The target is a transcriptional regulator from Acidithiobacillus caldus.

Target sequence: MKDHVLRAIAHFGSQSALAKATGLSQAAVSKWVRGLDRVSPRSAIAIQRATNGLVTKEQLCPDIFDDASNREDQQGAA

Starting antibody Fv, numbered sequentially along each chain: VH: QVQLVQSGAEVRKPGASVKVSCKASGDTFTNHAFSWVRQAPGQGLEWMGSINPGSGTTAYAQKFQGRVTITADESTSTAYMELSSLRSEDTAIYYCARMDFRLLAFDSWGKGTLVTVSS VL: DIQMTQSPSTLSASIGDRVTITCRASEGIEKFLAWYQQKPGKAPKLLIYKASSLHSGAPSRFSGSGSGTDFTLTISSLQPDDFATYYCQQSFDETLTFGGGTKLEIK

Here is the predicted structure of the unmutated complex.
Amino acid sequence: MKDHVLRAIAHFGSQSALAKATGLSQAAVSKWVRGLDRVSPRSAIAIQRATNGLVTKEQLCPDIFDDASNREDQQGAA
Amino acid sequence: QVQLVQSGAEVRKPGASVKVSCKASGDTFTNHAFSWVRQAPGQGLEWMGSINPGSGTTAYAQKFQGRVTITADESTSTAYMELSSLRSEDTAIYYCARMDFRLLAFDSWGKGTLVTVSS
Amino acid sequence: DIQMTQSPSTLSASIGDRVTITCRASEGIEKFLAWYQQKPGKAPKLLIYKASSLHSGAPSRFSGSGSGTDFTLTISSLQPDDFATYYCQQSFDETLTFGGGTKLEIK
């Protein structure tokens, strides 16, 4: 989840650019980068739209959107 | 299961402040978010705000912004809510509740703390 | 903040009845809605999460449905233990909100 927030930031060039492109606060983006807070369903959808799906809501919130993403790529077992 | 043990009932005069505590036991305190939800007599539930104790990160309902401060002490597994500039309409039961991030719902609740504001 | 409107505010029903309570969000919240039961003098208890998933402690006669803006809680056959107040709550946004509640009373 933190790694995917960083990918979204890299797509736009800075935390403030991501915040502007999504209508989210820069404070919220900073908290996610630091691993301090979870991305809400609303924010995950906004990031997915702004990145044209390069960063998906299932990547940002794997424990609430996408149970299938846990199969092979997460831990390799199960 | 986690148990959320809240501090006892409080009586305050208008203009004062009150601080309510919520001690979590049984689970890792820093892996969950904790919210404060109040209920005035005969009224519905009202979310006030939350804290993630691992980061200290808070969020507040717009109605309470500027009057409520939510904190946490990791060493005692205790969350706190302080409400300032009290008015009679702040008379309510104040619940703490734990968010389960997989459910995005409050799966554990304290028993509530009655705060009475009267002259 | 997303506003949650519950209806009816009060409902009278008899043991054995099928009961439906509704909740409407002021904007789309997808499936991110929970239902709680509260009895007088007690803390709320989680029944349903993510609109339709039954919490492990809730009786199977409870079910939830809906997505987007319109949601329902259904009790298939009302039992004496079910007379309580029911609240919906959205968790779609960073700021959470509850519905106004539905009090379910014995007829």
């Amino acid at each position: 989840m933190k790694d995917h927030v960083l990918r979204a930031i890299a797509h736009f060039g800075s935390q403030s650019a991501l915040a502007k492109a999504t209508g989210l606060s820069q404070a919220a983006v900073s908290k996610w980068v630091r691993g301090l807070d979870r991305v809400s369903p609303r924010s995950a959808i906004a990031i997915q739209r702004a990145t044209n799906g390069l960063v998906t809501k299932e990547q940002l919130c794997p424990d609430i959107f996408d149970d299938a993403s846990n199969r092979e790529d997460q831990q390799g077992a199960a | 299961q986690v148990q959320l043990v809240q501090s006892g009932a409080e009586v305050r005069k208008p203009g004062a402040s009150v601080k309510v505590s919520c001690k979590a036991s049984g689970d890792t305190f820093t892996n969950h978010a904790f919210s404060w939800v109040r209920q005035a007599p005969g009224q519905g539930l009202e979310w006030m705000g939350s804290i993630n104790p691992g980061s200290g990160t808070t969020a507040y309902a717009q109605k309470f912004q500027g009057r409520v401060t939510i904190t946490a002490d990791e060493s005692t597994s205790t969350a706190y809510m302080e409400l300032s500039s009290l008015r009679s309409e702040d008379t309510a039961i104040y619940y703490c509740a734990r968010m389960d991030f997989r459910l995005l719902a409050f799966d554990s609740w304290g028993k509530g703390t009655l705060v009475t504001v009267s002259s | 903040d997303i506003q949650m409107t519950q209806s009816p505010s009060t409902l009278s029903a008899s043991i054995g009845d099928r009961v439906t309570i509704t909740c409407r969000a002021s904007e789309g919240i997808e499936k991110f809605l929970a239902w709680y039961q509260q009895k007088p003098g007690k803390a709320p208890k989680l029944l349903i999460y993510k609109a339709s998933s039954l919490h492990s402690g809730a009786p199977s006669r409870f079910s939830g449905s809906g997505s987007g803006t319109d949601f329902t809680l259904t009790i298939s056959s009302l039992q004496p233990d079910d007379f309580a107040t029911y609240y919906c709550q959205q968790s779609f946004d960073e700021t959470l909100t509850f519905g106004g509640g539905t009090k379910l009373e014995i007829k």

All structures and effects on binding described here are computational predictions, not experimental measurements.

The first mutant has isoleucine in place of heavy-chain Thr57, threonine in place of heavy-chain Arg102, glycine in place of light-chain Glu30 and asparagine in place of light-chain Phe32. On the target, Thr57 rests against Lys31 and Asp37, Arg102 grazes Asp63, Glu30 meets Ile45, and Phe32 covers Pro41, Ile64 and Phe65. The mutant ranks worse than the start and yields no reliable model of the complex. A small polar amide probably suits that nonpolar patch poorly, though any of the mutations could contribute.

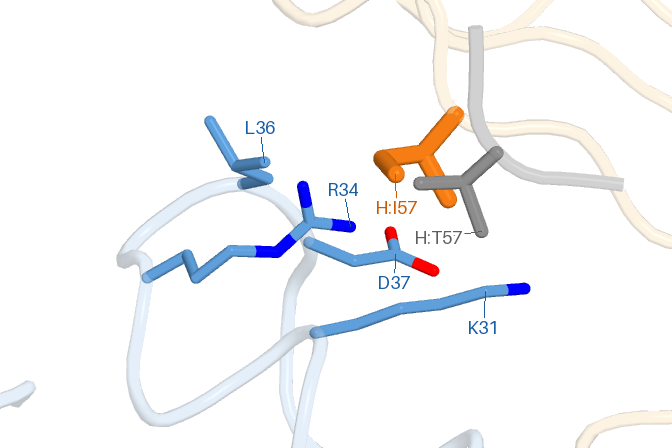
Isoleucine in place of heavy-chain Thr57 near target Lys31 and Asp37, with the old side chain gray, the new one orange and target residues blue. Only one of the repeated predictions is pictured each time, with dashes for its possible hydrogen bonds; the description keeps to bonds found in a majority of the models.

Again from the start, the heavy chain takes alanine in place of Thr57, tyrosine in place of Phe101 and glutamine in place of Arg102, with leucine in place of light-chain Phe32. Phe101 lies against target Arg38, adding another contact to those being altered. Computed binding goes down, and the binding mode is uncertain. Leucine keeps position 32 hydrophobic but lacks the broad ring, one possible cause among several.

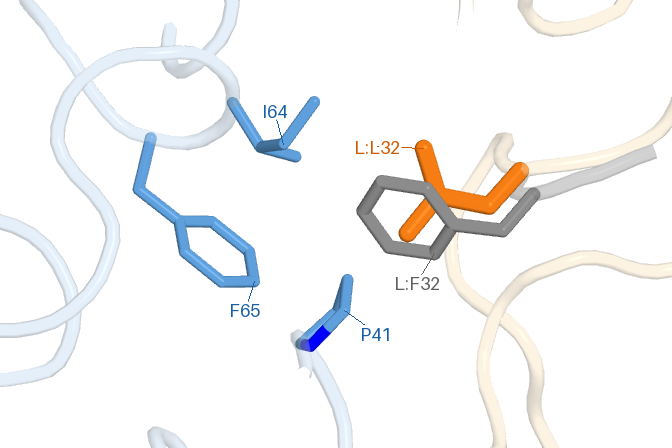
Leucine in place of light-chain Phe32, beside target Pro41, Ile64 and Phe65.

Leucine in place of light-chain Phe32 is next combined with arginine in place of Ser91 and aspartate in place of Glu94 on the same chain. Ser91 skims target Pro41, while Glu94 hydrogen-bonds to target Ser40 and Ser43. This mutant ranks worse, with no trustworthy pose. Arginine may crowd the proline, and the shorter acid may fall short of the serines.

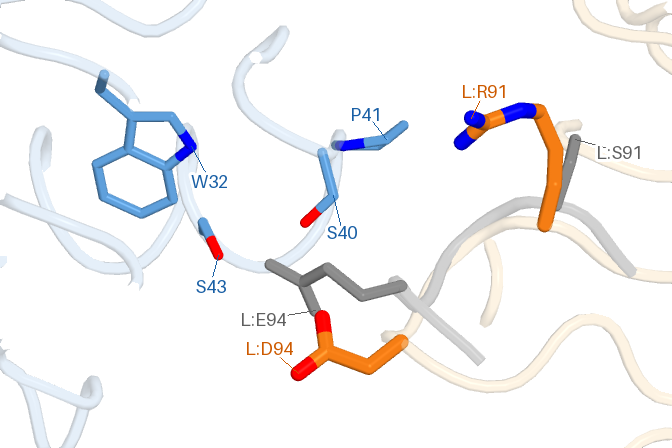
Aspartate in place of light-chain Glu94 and arginine in place of Ser91, near target Ser40, Pro41 and Ser43.

Another mutant puts proline in place of light-chain Phe32 and glycine in place of light-chain Phe92. Both rings touch target Pro41; Phe92 also lies against Arg42 and Ile45 and shares a backbone hydrogen bond with Arg42. Computed binding falls, and the antibody cannot be placed with confidence. Removing both rings likely strips away much of the nonpolar contact, and both replacements could disturb their loops.

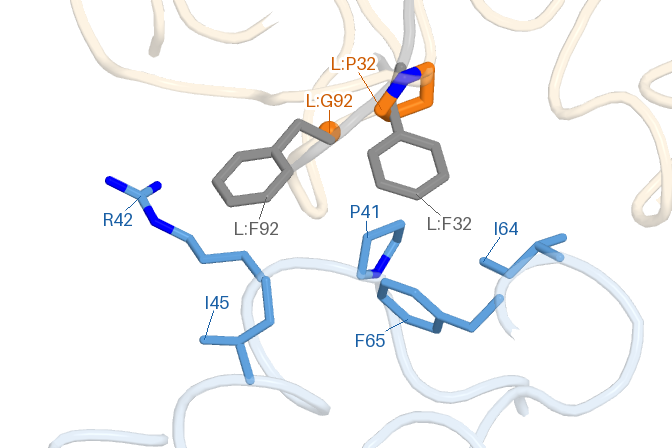
Glycine in place of light-chain Phe92 and proline in place of Phe32, by target Pro41, Arg42, Ile45, Ile64 and Phe65.

Serine in place of heavy-chain Thr57, which touches target Lys31 and Asp37, comes with aspartate in place of light-chain Glu30, which touches target Ile45. The pair ranks better and becomes the running best. Ser57 hydrogen-bonds to Asp37, while Asp30 only brushes Ile45. Without threonine's methyl group, the hydroxyl may turn more freely toward the carboxylate.

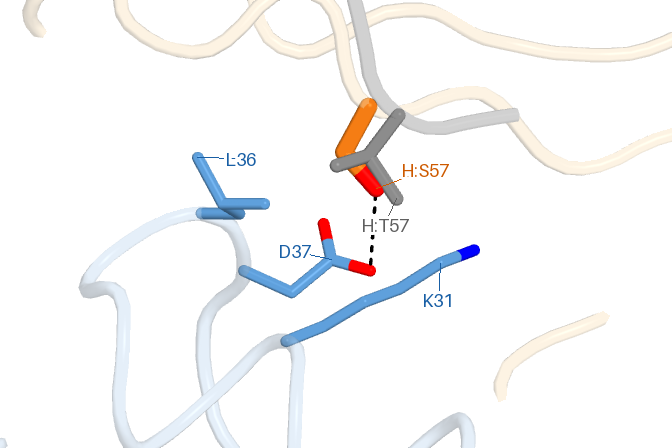
Serine in place of heavy-chain Thr57, near target Lys31, Leu36 and Asp37.

On this background come tyrosine in place of heavy-chain Phe101, threonine in place of heavy-chain Arg102 and tryptophan in place of light-chain Phe32. Phe101 meets target Arg38, Arg102 now grazes Ile64, and Phe32 still covers Pro41, Ile64 and Phe65. Computed binding goes down, leaving no dependable pose. Both rings stay aromatic, so their exact size may matter, unless the threonine is responsible.

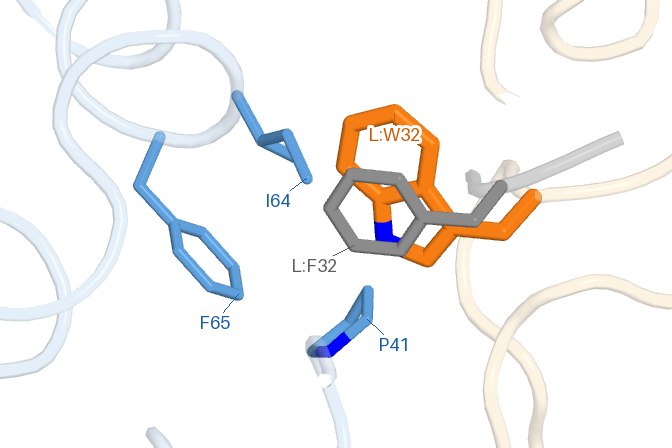
Tryptophan in place of light-chain Phe32, beside target Pro41, Ile64 and Phe65.

The next mutant carries tyrosine in place of Phe34, arginine in place of Gly54 and lysine in place of Met99 in the heavy chain, plus glutamate in place of light-chain Asp30. Of the old residues, only Asp30 reaches the target, lightly, at Ile45. Computed binding is essentially unchanged, so the running best stands. Glu30 regains its contact with Ile45, and Arg54 meets target Leu36. Heavy-chain Asn52 and Ser55 gain hydrogen bonds to Asp37, but Ser55 loses its bond to the Leu36 backbone. The added contacts bring no net benefit.

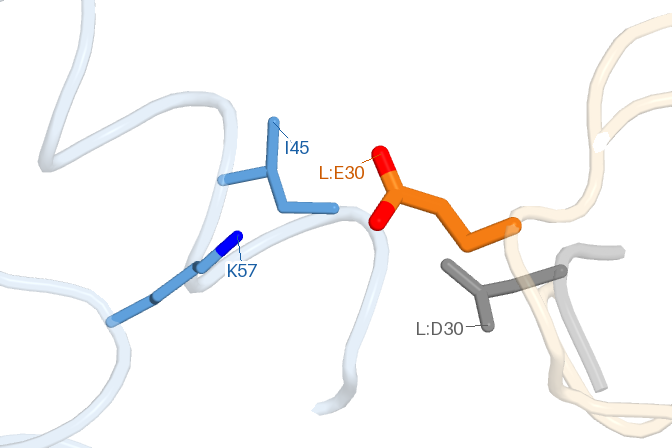
Glutamate in place of light-chain Asp30, near target Ile45 and Lys57.

The heavy chain then receives lysine in place of Asn52, lysine in place of Gly54, tryptophan in place of Ser55 and arginine in place of Leu103. Asn52 brushes target Leu36 and Asp37, Ser55 touches Leu36 and hydrogen-bonds to its backbone, and the other two make no lasting contact. Computed binding goes up sharply, making this the running best. In a shifted pose, Lys52 forms a salt bridge with Asp37 and leans on Arg38, while Trp55 spreads across Leu36, Asp37 and Arg38. Lys54 stays clear of the target, and Arg103 just reaches Asp73. The charge pair and broad indole surface probably outweigh the costs in the light chain, where Phe92 leaves Ile45 and Glu94 loses its serine bonds and approaches the like-charged Asp37.

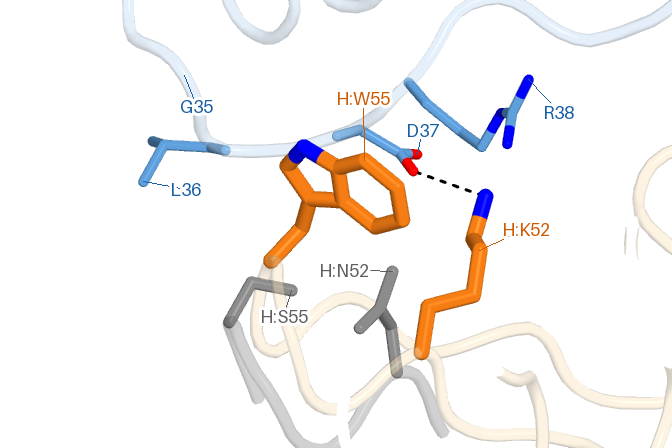
Tryptophan in place of heavy-chain Ser55 and lysine in place of Asn52, along target Gly35 to Arg38.

Isoleucine in place of heavy-chain Trp55 is paired with phenylalanine in place of light-chain Asp93. Trp55 spans target Leu36 to Arg38, and Asp93 forms a salt bridge with target Arg42. The mutant ranks far worse. The pose shifts: Ile55 reaches only Leu36 and Asp37, heavy-chain Lys52 leaves Arg38, and heavy-chain Ser57 lets go of Asp37. Phe93 touches Arg42 but cannot pair with its charge. Weakening both regions at once likely explains the drop.

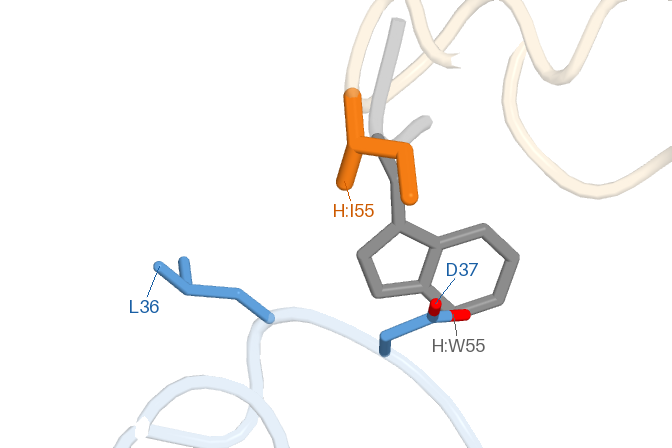
Isoleucine in place of heavy-chain Trp55, beside target Leu36 and Asp37.

Serine in place of heavy-chain Arg102 accompanies proline in place of light-chain Thr95 and tyrosine in place of light-chain Leu96. Arg102 at this stage touches target Ser69; the other two have no stable target contact. This combination ranks better and is carried forward as the running best. Ser102 grazes Asp63, and Pro95 and Tyr96 remain off the target. Nearby in the light chain, Phe92 recovers Ile45, Asp93 settles against Arg42, and Glu94 is no longer close to Asp37. The gain may be indirect, through the shape of the light chain's third binding loop.

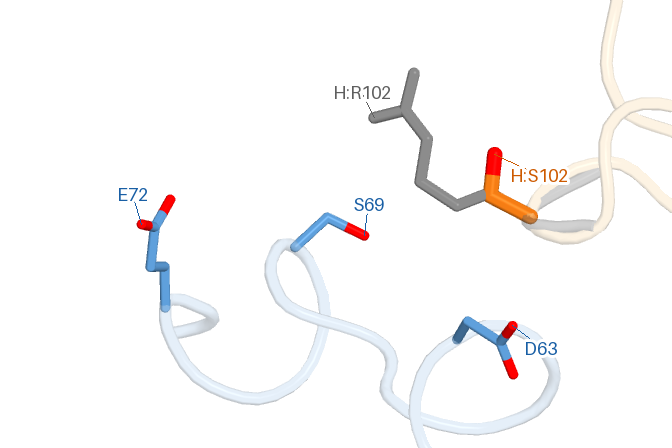
Serine in place of heavy-chain Arg102, near target Asp63, Ser69 and Glu72.

A further mutant has threonine in place of heavy-chain Ser102, glycine in place of light-chain Asp30 and aspartate in place of light-chain Phe92. Ser102 skims target Asp63, Asp30 now rests on Ile45, and Phe92 lies over Pro41, Arg42 and Ile45. Computed binding drops steeply, and no convincing pose emerges. A carboxylate could in principle pair with Arg42, but it is probably a poor substitute for a ring against proline and isoleucine.

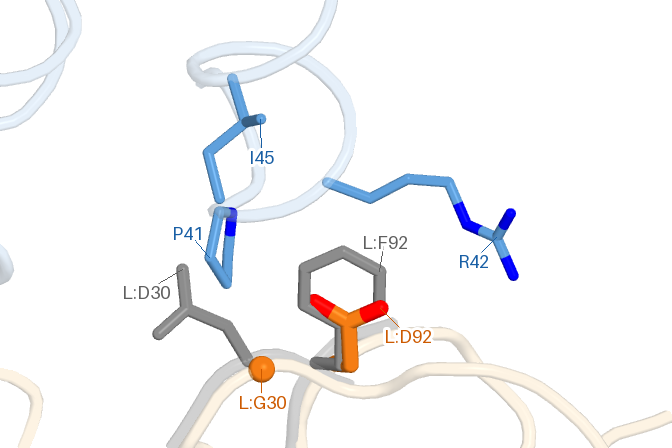
Aspartate in place of light-chain Phe92 and glycine in place of Asp30, near target Pro41, Arg42 and Ile45.

Next the heavy chain takes tyrosine in place of His32, alanine in place of Thr58 and tyrosine in place of Phe106, none of which steadily touches the target. The mutant ranks level with the running best and is not kept. The new residues also stay off the target, which plausibly explains their neutrality.

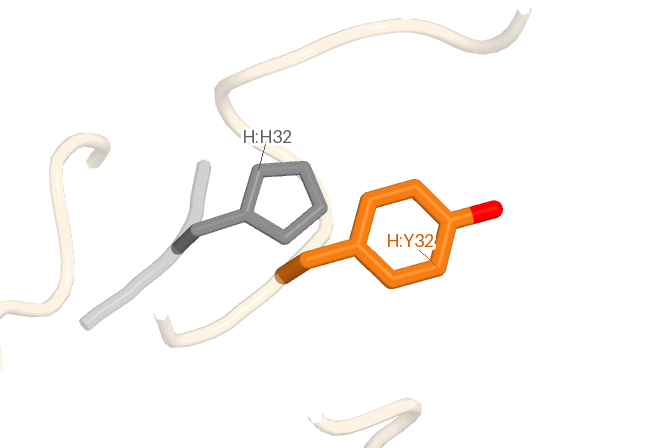
Tyrosine in place of heavy-chain His32, with no target residue near enough to draw.

Serine in place of heavy-chain Trp55 is tried with asparagine in place of heavy-chain Ser57. The tryptophan covers target Leu36 to Arg38, and Ser57 hydrogen-bonds to Asp37. Computed binding goes down by a wide margin. Ser55 restores the bond to the Leu36 backbone, and Asn57 bonds to both Lys31 and Asp37, yet neither position 55 nor heavy-chain Lys52 still touches Arg38. Extra hydrogen bonds on an exposed loop compete with water, and apparently do not repay the lost packing.

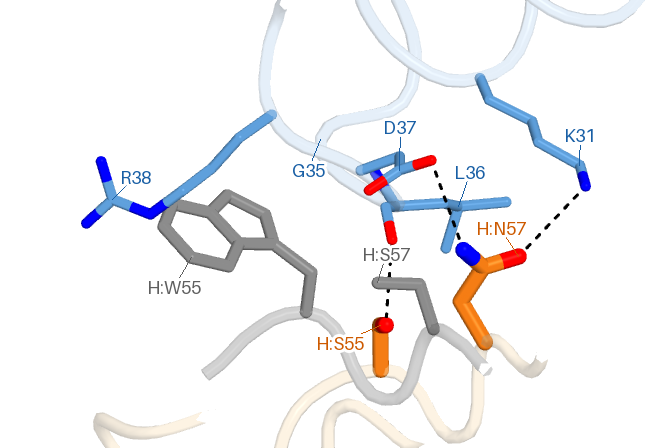
Serine in place of heavy-chain Trp55 and asparagine in place of Ser57, by target Lys31 and Gly35 to Arg38.

Alanine in place of heavy-chain Ser57 and glycine in place of heavy-chain Ser102 join leucine in place of light-chain Phe92 and asparagine in place of light-chain Asp93. The serines touch target Asp37 and, faintly, Asp63; Phe92 and Asp93 hold Arg42, with the ring also on Pro41 and Ile45. The result ranks far worse. The antibody moves, bringing Leu92 to target Gln15, Val33 and Arg34, Asn93 to Ser30, and Ala57 to the edge of Phe12 and Ala17. Without the ring, charge and hydroxyl, it seems unable to hold its former position.

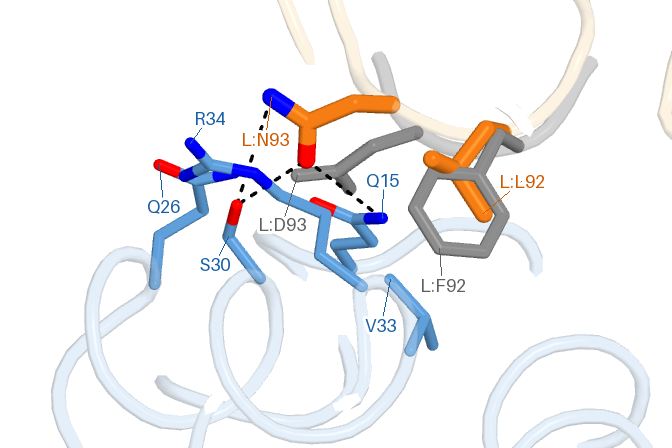
Leucine in place of light-chain Phe92 and asparagine in place of Asp93, near target Gln15, Ser30, Val33 and Arg34.

Another combination puts leucine in place of heavy-chain Trp55, serine in place of heavy-chain Leu104, tyrosine in place of light-chain Glu27 and threonine in place of light-chain Asp93. Trp55 covers target Leu36 to Arg38, Leu104 sits on Pro41 and Ile64, and both acids form salt bridges with Arg42. Computed binding falls heavily, with the pose unresolved. Losing both charge partners of Arg42 and shrinking two hydrophobic side chains probably act together.

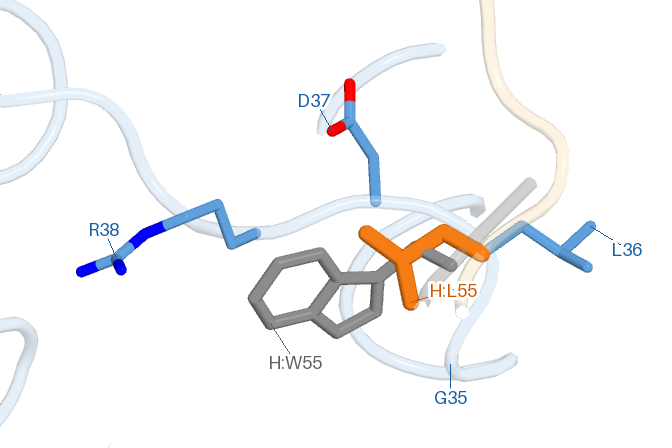
Leucine in place of heavy-chain Trp55, beside target Gly35 to Arg38.

Arginine in place of Lys52, leucine in place of Phe101 and aspartate in place of Leu104 in the heavy chain come with threonine in place of light-chain Asp93. The old residues engage target Asp37 and Arg38 (Lys52), Arg38 (Phe101), Pro41 and Ile64 (Leu104), and Arg42 (Asp93). This mutant ranks far worse. It docks differently, with Arg52 at target Asn52, Gly53 and Leu54, and Leu101 and Asp104 hydrogen-bonding to target Gln59. Burying an acid against Pro41 and Ile64 would be costly and may drive the move, so the result says little about arginine alone.

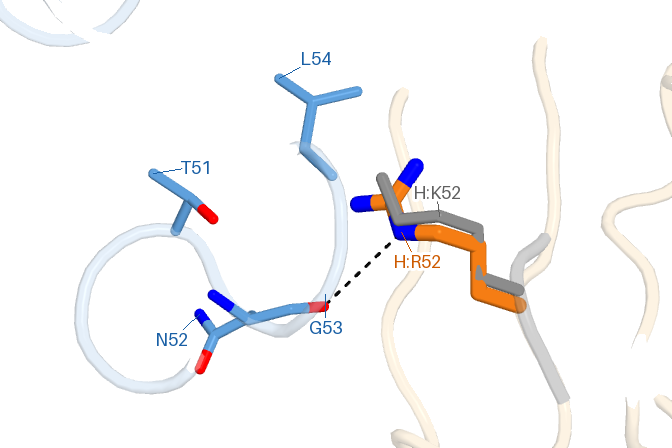
Arginine in place of heavy-chain Lys52, near target Thr51, Asn52, Gly53 and Leu54.

The best design overall carries heavy-chain Lys52, Lys54, Trp55, Ser57, Ser102 and Arg103 with light-chain Asp30, Pro95 and Tyr96. It ranks far better than the start, and its interface is predicted with confidence.

Final sequence: VH: QVQLVQSGAEVRKPGASVKVSCKASGDTFTNHAFSWVRQAPGQGLEWMGSIKPKWGSTAYAQKFQGRVTITADESTSTAYMELSSLRSEDTAIYYCARMDFSRLAFDSWGKGTLVTVSS VL: DIQMTQSPSTLSASIGDRVTITCRASEGIDKFLAWYQQKPGKAPKLLIYKASSLHSGAPSRFSGSGSGTDFTLTISSLQPDDFATYYCQQSFDEPYTFGGGTKLEIK

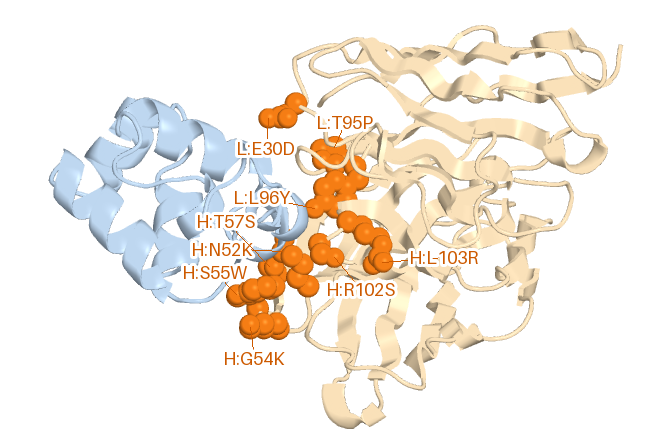
The final complex, with the target pale blue, the binder pale orange and side chains that differ from the start as orange spheres.

The predictions favor a binder that holds two neighboring regions of this target. On the loop from Leu36 to Arg38, they favor a broad aromatic at heavy-chain 55, a lysine at 52 and a small hydroxyl at 57 to engage Asp37, and phenylalanine at 101 against Arg38. On the helical patch of Pro41, Ile45, Ile64 and Phe65, they favor phenylalanines at light-chain 32 and 92 and leucine at heavy-chain 104. Around that patch, acids at light-chain 27 and 93 pair with target Arg42, light-chain Lys50 bonds to the Ile64 backbone, and light-chain 30 appears to accept either acid.

Since the mutations always come in groups, no single preference is isolated. Taken together, the predictions argue against shrinking Trp55, replacing either light-chain ring, putting polar or charged groups on the hydrophobic patch, removing the acids around Arg42, or trading broad packing for exposed hydrogen bonds.